The target is TNF receptor superfamily member 11b.

Target sequence: LNNTTCCQTLVILYEASLSWAFQQQAEQPTYQHRDPATSAFLTCNQCPPGTAVKRHCTADMPTECQPCPDRHFAENWHWGEKCQYCTSVCKERQLVKQQCNSTHDQLCECAPGFHLVIEFCIAHKACSPGYGVVFSPSPALCFLAVRGYQGF

Starting antibody Fv, numbered sequentially along each chain: VH: QVQLVESGGGSVQPGRSLRLSCEASGFTFSKGYMHWVRQPPGKGLEWVSSINKDGSTAAYADSVKGRFTISRDNARNSLYLQMNSLRLEDTAFYYCAKEKQEEGNYPGPFDYWGQGTLVTVSS VL: QSVLTQPPSASGTPGQRVTISCSGSSSNIGLDLVYWYQQLPGTAPKLLIYRVNKRASGVPDRFSGSRSGTSASLAISGLRSEDEADYYCAAHDLSLDGHVVFGTGTKVTVL

The two are predicted to dock like this:
Amino acid sequence: LNNTTCCQTLVILYEASLSWAFQQQAEQPTYQHRDPATSAFLTCNQCPPGTAVKRHCTADMPTECQPCPDRHFAENWHWGEKCQYCTSVCKERQLVKQQCNSTHDQLCECAPGFHLVIEFCIAHKACSPGYGVVFSPSPALCFLAVRGYQGF
Amino acid sequence: QVQLVESGGGSVQPGRSLRLSCEASGFTFSKGYMHWVRQPPGKGLEWVSSINKDGSTAAYADSVKGRFTISRDNARNSLYLQMNSLRLEDTAFYYCAKEKQEEGNYPGPFDYWGQGTLVTVSS
Amino acid sequence: QSVLTQPPSASGTPGQRVTISCSGSSSNIGLDLVYWYQQLPGTAPKLLIYRVNKRASGVPDRFSGSRSGTSASLAISGLRSEDEADYYCAAHDLSLDGHVVFGTGTKVTVL
Repeated sequence: LNNTTCCQTLVILYEASLSWAFQQQAEQPTYQHRDPATSAFLTCNQCPPGTAVKRHCTADMPTECQPCPDRHFAENWHWGEKCQYCTSVCKERQLVKQQCNSTHDQLCECAPGFHLVIEFCIAHKACSPGYGVVFSPSPALCFLAVRGYQGF
Repeated sequence: QVQLVESGGGSVQPGRSLRLSCEASGFTFSKGYMHWVRQPPGKGLEWVSSINKDGSTAAYADSVKGRFTISRDNARNSLYLQMNSLRLEDTAFYYCAKEKQEEGNYPGPFDYWGQGTLVTVSS
Repeated sequence: QSVLTQPPSASGTPGQRVTISCSGSSSNIGLDLVYWYQQLPGTAPKLLIYRVNKRASGVPDRFSGSRSGTSASLAISGLRSEDEADYYCAAHDLSLDGHVVFGTGTKVTVL
């Protein structure tokens, strides 16, 4: 009796977990759109990254999306009729990390010997005598690496 | 040497059509955006139209939208501008311009220009 | 409003420094996609400067560009008689779907 109830509970939880996971994968963001023909509000699916709305949904037809035009991008799901124009240009001391495509603007990274501070690439400072370059996920830092490394 | 040579200009009456051509050489034509820019005599530069590498996307100034059609033939290294329903205000020198070819798909300047072809629209 | 505004004229004597301003907005000049063109009398425009301050191939180093906020500037140092021309700034403009807009033009006269 208890074993039967336990197994049914596990099956129910398993099926609920699968349903939740499937629903998470299948859900798409939506938006509210007033149908110009009927004045009714409709729940339309948004367009995925790399596309924009060509035609908003109607009672009979879902949202129609079209690819972003050349040199345009959309990073996120949205319901705009236009994509953003690519304008990111790598500055002095930067290299192209990834070119503009339909899902993002051009991405830049600091050239070797430079590190990012806020939005600018700043040269690594030559370490003063008694200091050395220490590991960093991003910028090179100078730490006291000679006698008294324990903070001095 | 990069060369752009426009042709097809002339005098026409309002409402008529002209087709401009631009023959390109000295670079890989199919790798870059091409543009038409016009300049009324004695006046400034005005962007008219742009077309992407394979001709799949074109853009137009509001003043010419619906009347002008840009196209390209990458096999012939040729750029075209079909101008319909011409108006007096379309009178200008028309330049073919090449966009600087950068690595990546991002905008650049017009680094080479043709010498222009004159279109005169008059009664 | 005019998209990019330039003074209609500028002048100097040989050897002087002449500057030309170009006023725009955050949707164009502010994006660092700023260009300068020289148009000698009776000729097509020629690229001088791109991306604010980079000289095109073959352009002498006496031509330089800069930007501060939504205003760009072209400087001609060591002015020469062959510099007498019309000068246009240009930029890509986000409010115009990324299309290029030209400045109103500046006629430089060498006195």

All structures here are computed, and each reported effect rests on a prediction of the interface, not on a measurement.

The first candidate carries heavy A58T in CDR-H2 and heavy G104H in CDR-H3, and the modelled interface improves. The starting antibody has no reliable placement on the target, whereas this one docks with heavy His104 against target Val96. Heavy Thr58 makes no lasting contact, so the histidine, which offers a surface that glycine lacks, is the likelier contributor. This becomes the working design.

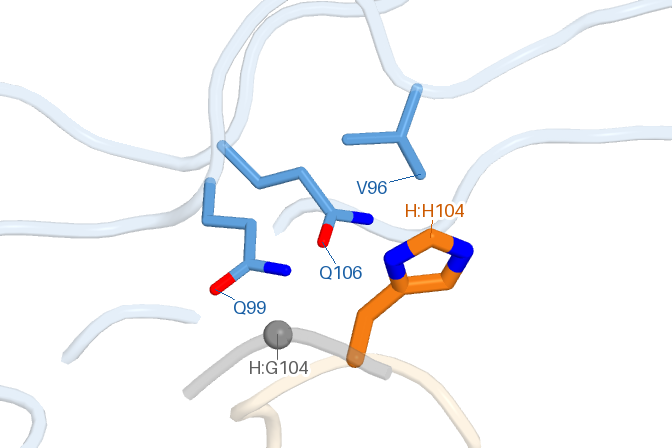
Heavy G104H near target Val96, Gln99 and Gln106, with the old side chain gray, the new one orange and target residues blue. The close-ups each come from a single predicted structure, whose polar contacts are dashed; the text follows the consensus of the predictions, so the two can differ.

With heavy T57W and P107W, the candidate is expected to be a much weaker binder. Heavy Thr57 hydrogen-bonds to the backbone of target Asp70, and heavy Pro107 rests on target Arg71 and Tyr85. The variant cannot be placed reliably, perhaps because these close-fitting sites lack room for tryptophan. Neither swap is kept.

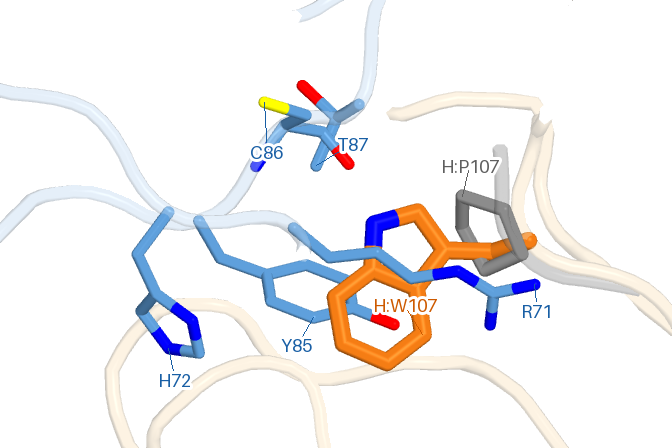
Heavy P107W laid onto the earlier pose, near target Arg71 and Tyr85.

Heavy N52D with T57L makes the modelled interface deteriorate sharply. Both original CDR-H2 residues hydrogen-bond to target Asp70, and without them the docking becomes uncertain. Aspartate would bring a like charge toward Asp70 and leucine has no hydroxyl to donate, so either could be responsible. Both are dropped.

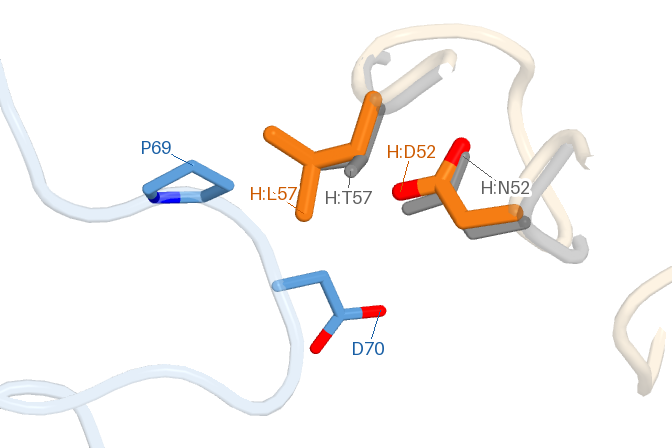
Heavy N52D and T57L laid onto the earlier pose, beside target Pro69 and Asp70.

Combining heavy Y106D with light H92Y and L94S in CDR-L3 gives what is expected to be a much stronger binder. Heavy Asp106 retains the tyrosine's backbone hydrogen bond to target Arg71 and its contact with Val89, and adds a hydrogen bond to target Gln106. Light Tyr92 lies against target Tyr85 as the histidine did, while light Ser94 gives up most of the leucine's contact with target Tyr85 and Thr87.

Nearby, heavy His104 gains a hydrogen bond to target Gln99, and light Asp97 trades a salt bridge with target Lys82 for a hydrogen bond to His72. The added hydrogen bonds may outweigh the lost packing, including that of heavy Thr57, and the approach of heavy Lys65 to the like-charged target Lys82. All three swaps enter the working design.

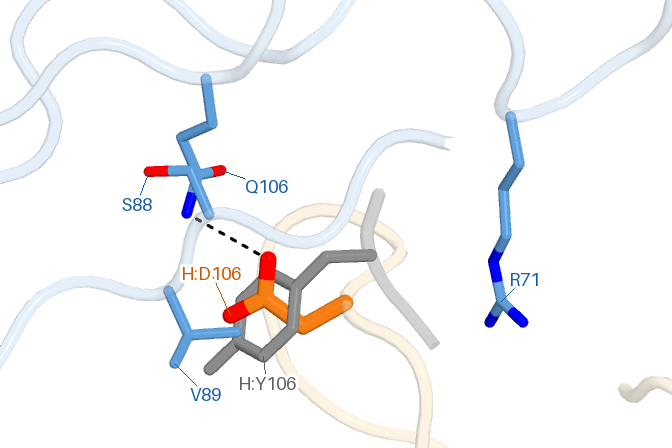
Heavy Y106D among target Arg71, Val89 and Gln106.

The next candidate has heavy H104F and P107L, and its modelled interface deteriorates greatly. No dependable docking remains. Phenylalanine cannot reproduce the histidine's hydrogen bond to target Gln99, and leucine may loosen the loop where proline meets target Arg71 and Tyr85. The working design stands.

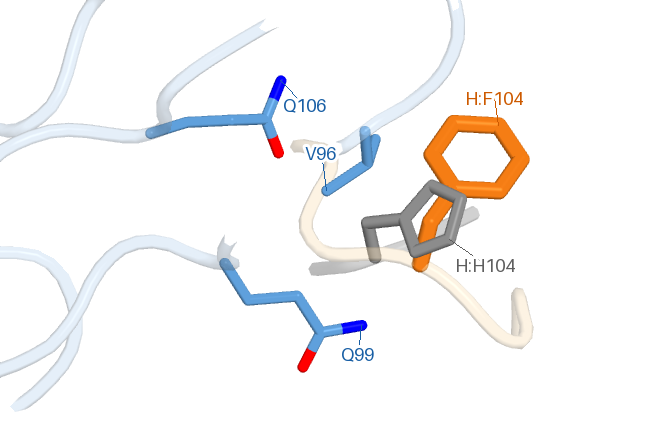
Heavy H104F near target Val96 and Gln99.

Heavy D106N and light D97A leave the modelled interface essentially unchanged. Heavy Asn106 makes the same contacts as aspartate, and light Ala97 bonds to target His72 through its backbone. Neither negative charge appears essential, but the pair is not adopted.

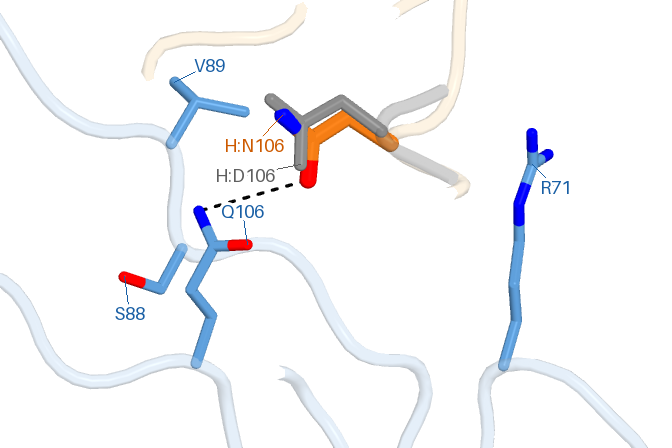
Heavy D106N among target Arg71, Val89 and Gln106.

A candidate with heavy Y33P, heavy N105F and light Y92F is expected to be a far weaker binder. Heavy Tyr33 in CDR-H1 hydrogen-bonds to target Asp70 and leans on Arg71, heavy Asn105 has a backbone bond to that arginine, and light Tyr92 meets target Tyr85. With all three changed, the antibody has no clear placement. Proline can replace neither the reach nor the hydroxyl of heavy Tyr33, though the cause is not isolated. The swaps are discarded.

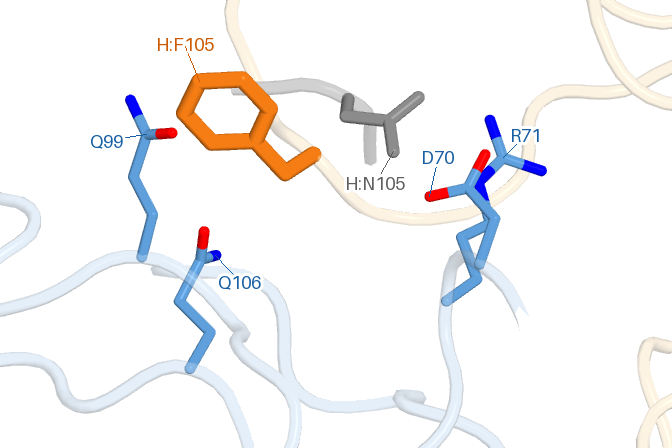
Heavy N105F laid onto the earlier pose, near target Asp70 and Arg71.

The modelled interface deteriorates with heavy N105W and D106S. Heavy Trp105 spreads over target Arg71, Cys86, Gln99, Cys100 and Gln106, but heavy Ser106 only grazes Arg71 and Val89. Both backbone bonds to Arg71 disappear, as do the hydrogen bonds to Gln99 and Gln106. Broader packing and a restored salt bridge from light Asp97 to target Lys82 apparently fail to compensate, and the candidate is set aside.

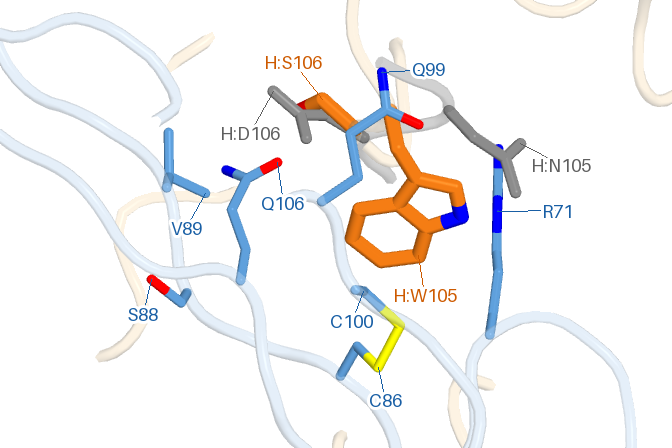
Heavy N105W and D106S near target Arg71, Val89, Gln99 and Gln106.

Heavy F110L with light D97Y is expected to be a stronger binder. Light Tyr97 bonds to target His72 through its backbone and adds packing against Lys82, whose long aliphatic stem suits an aromatic ring. Heavy Thr57 also regains its packing on target Asp70. Heavy position 110 in CDR-H3 stays clear of the target with either residue, so any effect there is probably indirect. Both swaps join the working design.

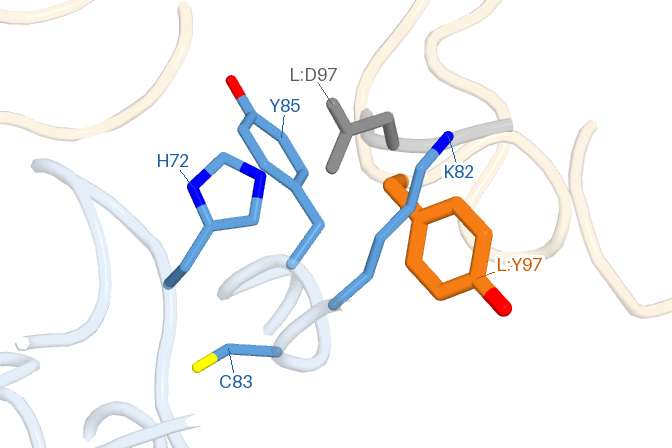
Light D97Y beside target His72 and Lys82.

Introducing heavy Y33Q with light L33H and G98L causes the modelled interface to deteriorate severely. The antibody no longer settles in a credible position. Glutamine removes the ring that meets target Arg71, and histidine puts a polar group where light Leu33 in CDR-L1 covers target Thr87 and Val89. Light Gly98 only brushes target Tyr85, but leucine there might crowd it. None is retained.

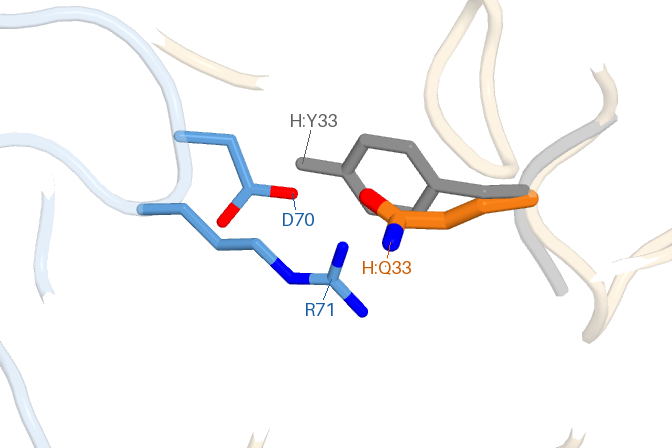
Heavy Y33Q laid onto the earlier pose, beside target Asp70 and Arg71.

Heavy N105Y and light L33P also yield what is expected to be a much weaker binder. In the working design, heavy Asn105 now hydrogen-bonds to target Asp70 as well as Arg71. Tyrosine may be too large for that arrangement, and proline may cover target Thr87 and Val89 less well than leucine. The docking is unresolved, and the swaps are dropped.

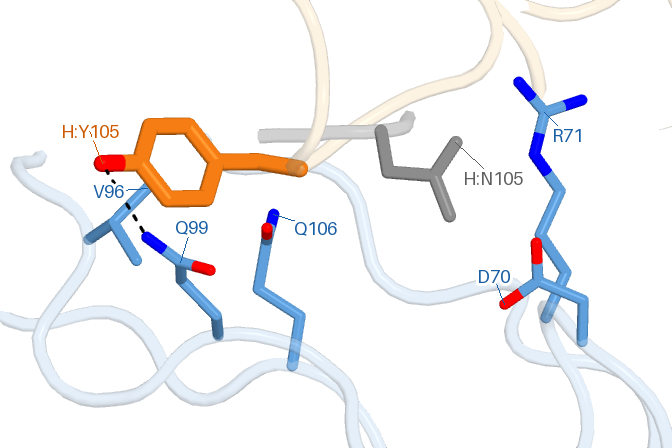
Heavy N105Y near target Asp70 and Arg71.

For heavy Y33R with light Y97F, the modelled interface deteriorates markedly. No trustworthy placement emerges. Phenylalanine could in principle keep the contacts of light Tyr97 with target His72 and Lys82, so suspicion falls on the arginine, which would sit against the like-charged target Arg71. The working design is unchanged.

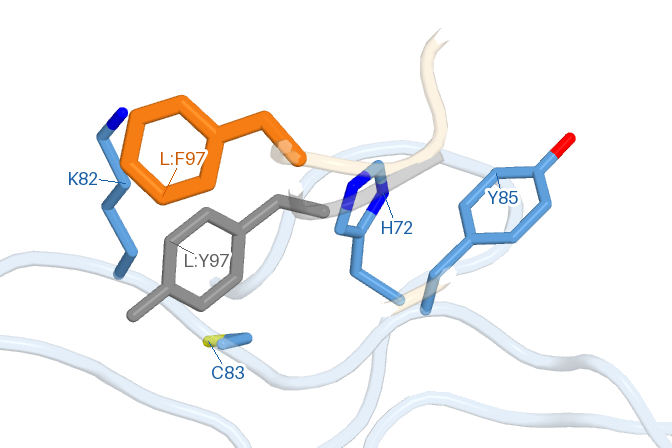
Light Y97F laid onto the earlier pose, beside target His72 and Lys82.

Reverting heavy H104G and light Y97D gives a candidate expected to be a weaker binder. Heavy Gly104 loses target Val96 and scarcely reaches Gln99, while light Asp97 still bonds to target His72 but no longer lies against Lys82. This suggests that at least one of the two rings contributes, and both stay.

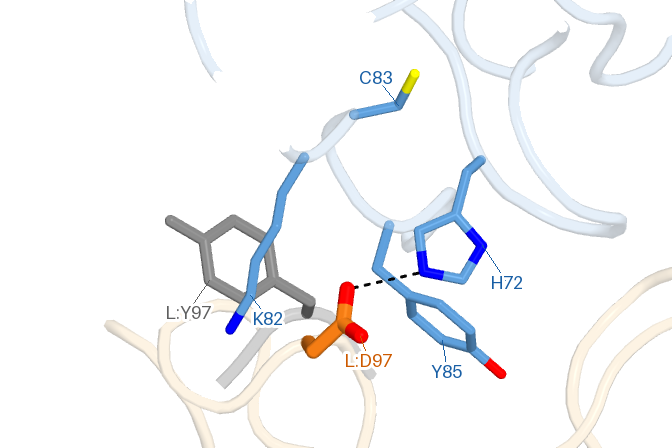
Light Y97D beside target His72 and Lys82.

Heavy Y33S with N105D is expected to be a far weaker binder. Both original residues engage target Asp70 and Arg71, and the variant lacks a well-defined docking. Serine is probably too short to stand in for tyrosine, and aspartate may repel Asp70. Neither is carried forward.

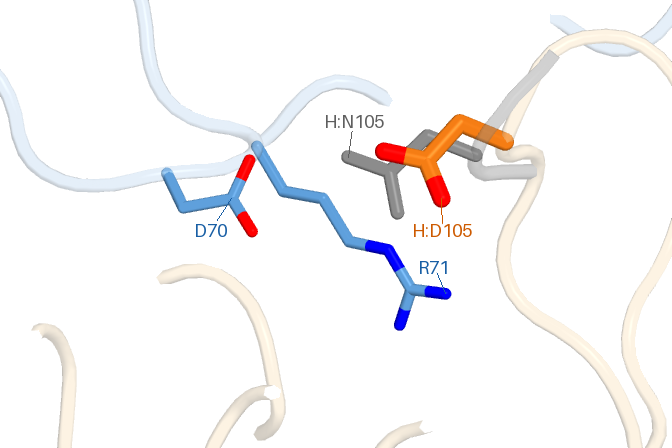
Heavy N105D laid onto the earlier pose, beside target Asp70 and Arg71.

When heavy D106P is paired with light Y97N, the modelled interface deteriorates steeply. Heavy Pro106 loses the hydrogen bonds to target Arg71 and Gln106 and the contact with Val89, and heavy Asn105 lets go of target Asp70. Proline lacks a backbone NH and restricts loop shape, which could explain this spreading disruption. Light Asn97 keeps the backbone bond to target His72 but loses Lys82. The pair is rejected.

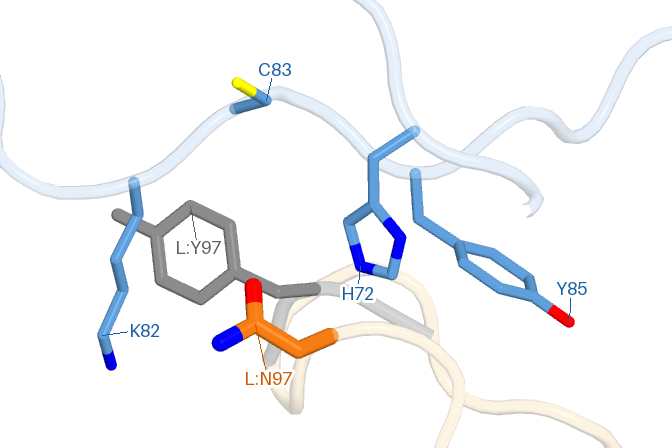
Light Y97N beside target His72 and Lys82.

With heavy H104Y and light Y97V, the result is expected to be a weaker binder. Heavy Tyr104 still touches target Val96 and Gln99, and light Val97 still touches target Lys82, but the hydrogen bonds to Gln99 and His72 are gone. A new backbone bond between light Ser94 and target Tyr85 apparently does not offset them, and the swaps are not kept.

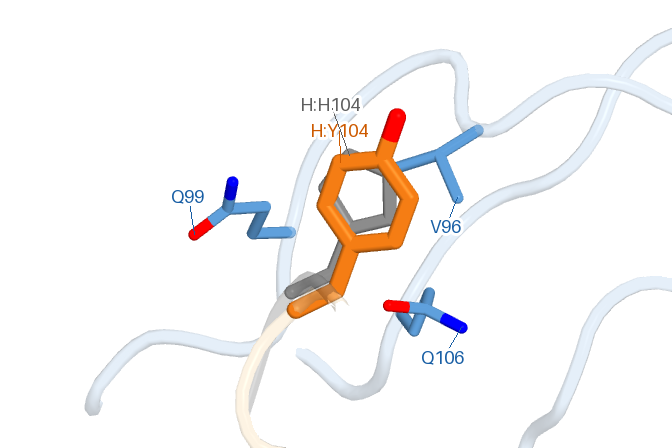
Heavy H104Y near target Val96 and Gln99.

The best design overall carries heavy A58T, G104H, Y106D and F110L with light H92Y, L94S and D97Y. It docks convincingly and is expected to be a much stronger binder than the starting antibody.

Final sequence: VH: QVQLVESGGGSVQPGRSLRLSCEASGFTFSKGYMHWVRQPPGKGLEWVSSINKDGSTTAYADSVKGRFTISRDNARNSLYLQMNSLRLEDTAFYYCAKEKQEEHNDPGPLDYWGQGTLVTVSS VL: QSVLTQPPSASGTPGQRVTISCSGSSSNIGLDLVYWYQQLPGTAPKLLIYRVNKRASGVPDRFSGSRSGTSASLAISGLRSEDEADYYCAAYDSSLYGHVVFGTGTKVTVL

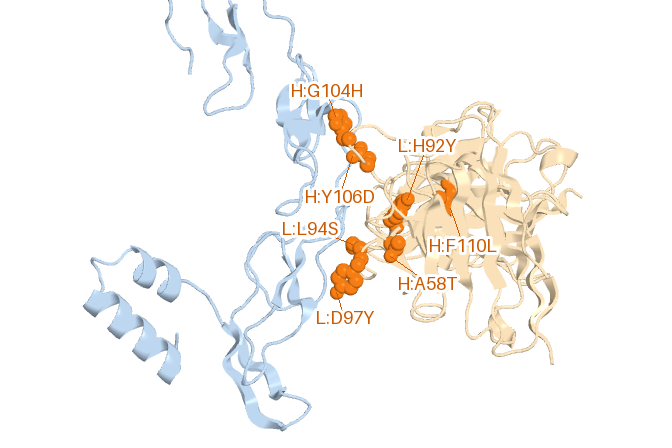
The final complex, with the target pale blue, the binder pale orange and side chains that differ from the start as orange spheres.

The predictions favor a binder built around target Asp70 and Arg71. Asp70 takes hydrogen bonds from neutral donors at heavy Tyr33, Asn52, Thr57 and Asn105. Arg71 is held by a salt bridge from heavy Glu99, backbone bonds from heavy 105 and 106, and packing from heavy Tyr33 and Pro107. Heavy 104 is best served by histidine, which both covers target Val96 and bonds to Gln99, and heavy 106 by aspartate or asparagine reaching target Gln106.

The light chain mainly supplies packing: its Leu31, Leu33 and Arg51 cover target Thr87 and Val89, and its Tyr92 meets target Tyr85. At light 97, tyrosine is favored, combining contact with target Lys82 and a backbone bond to His72.

Because every candidate changes several residues, these preferences remain inferences. The predictions argue against replacing heavy Tyr33, placing acids beside target Asp70, enlarging heavy 57, 105 or 107, putting proline at heavy 106, and trading the hydrogen bonds of CDR-H3 for bulk.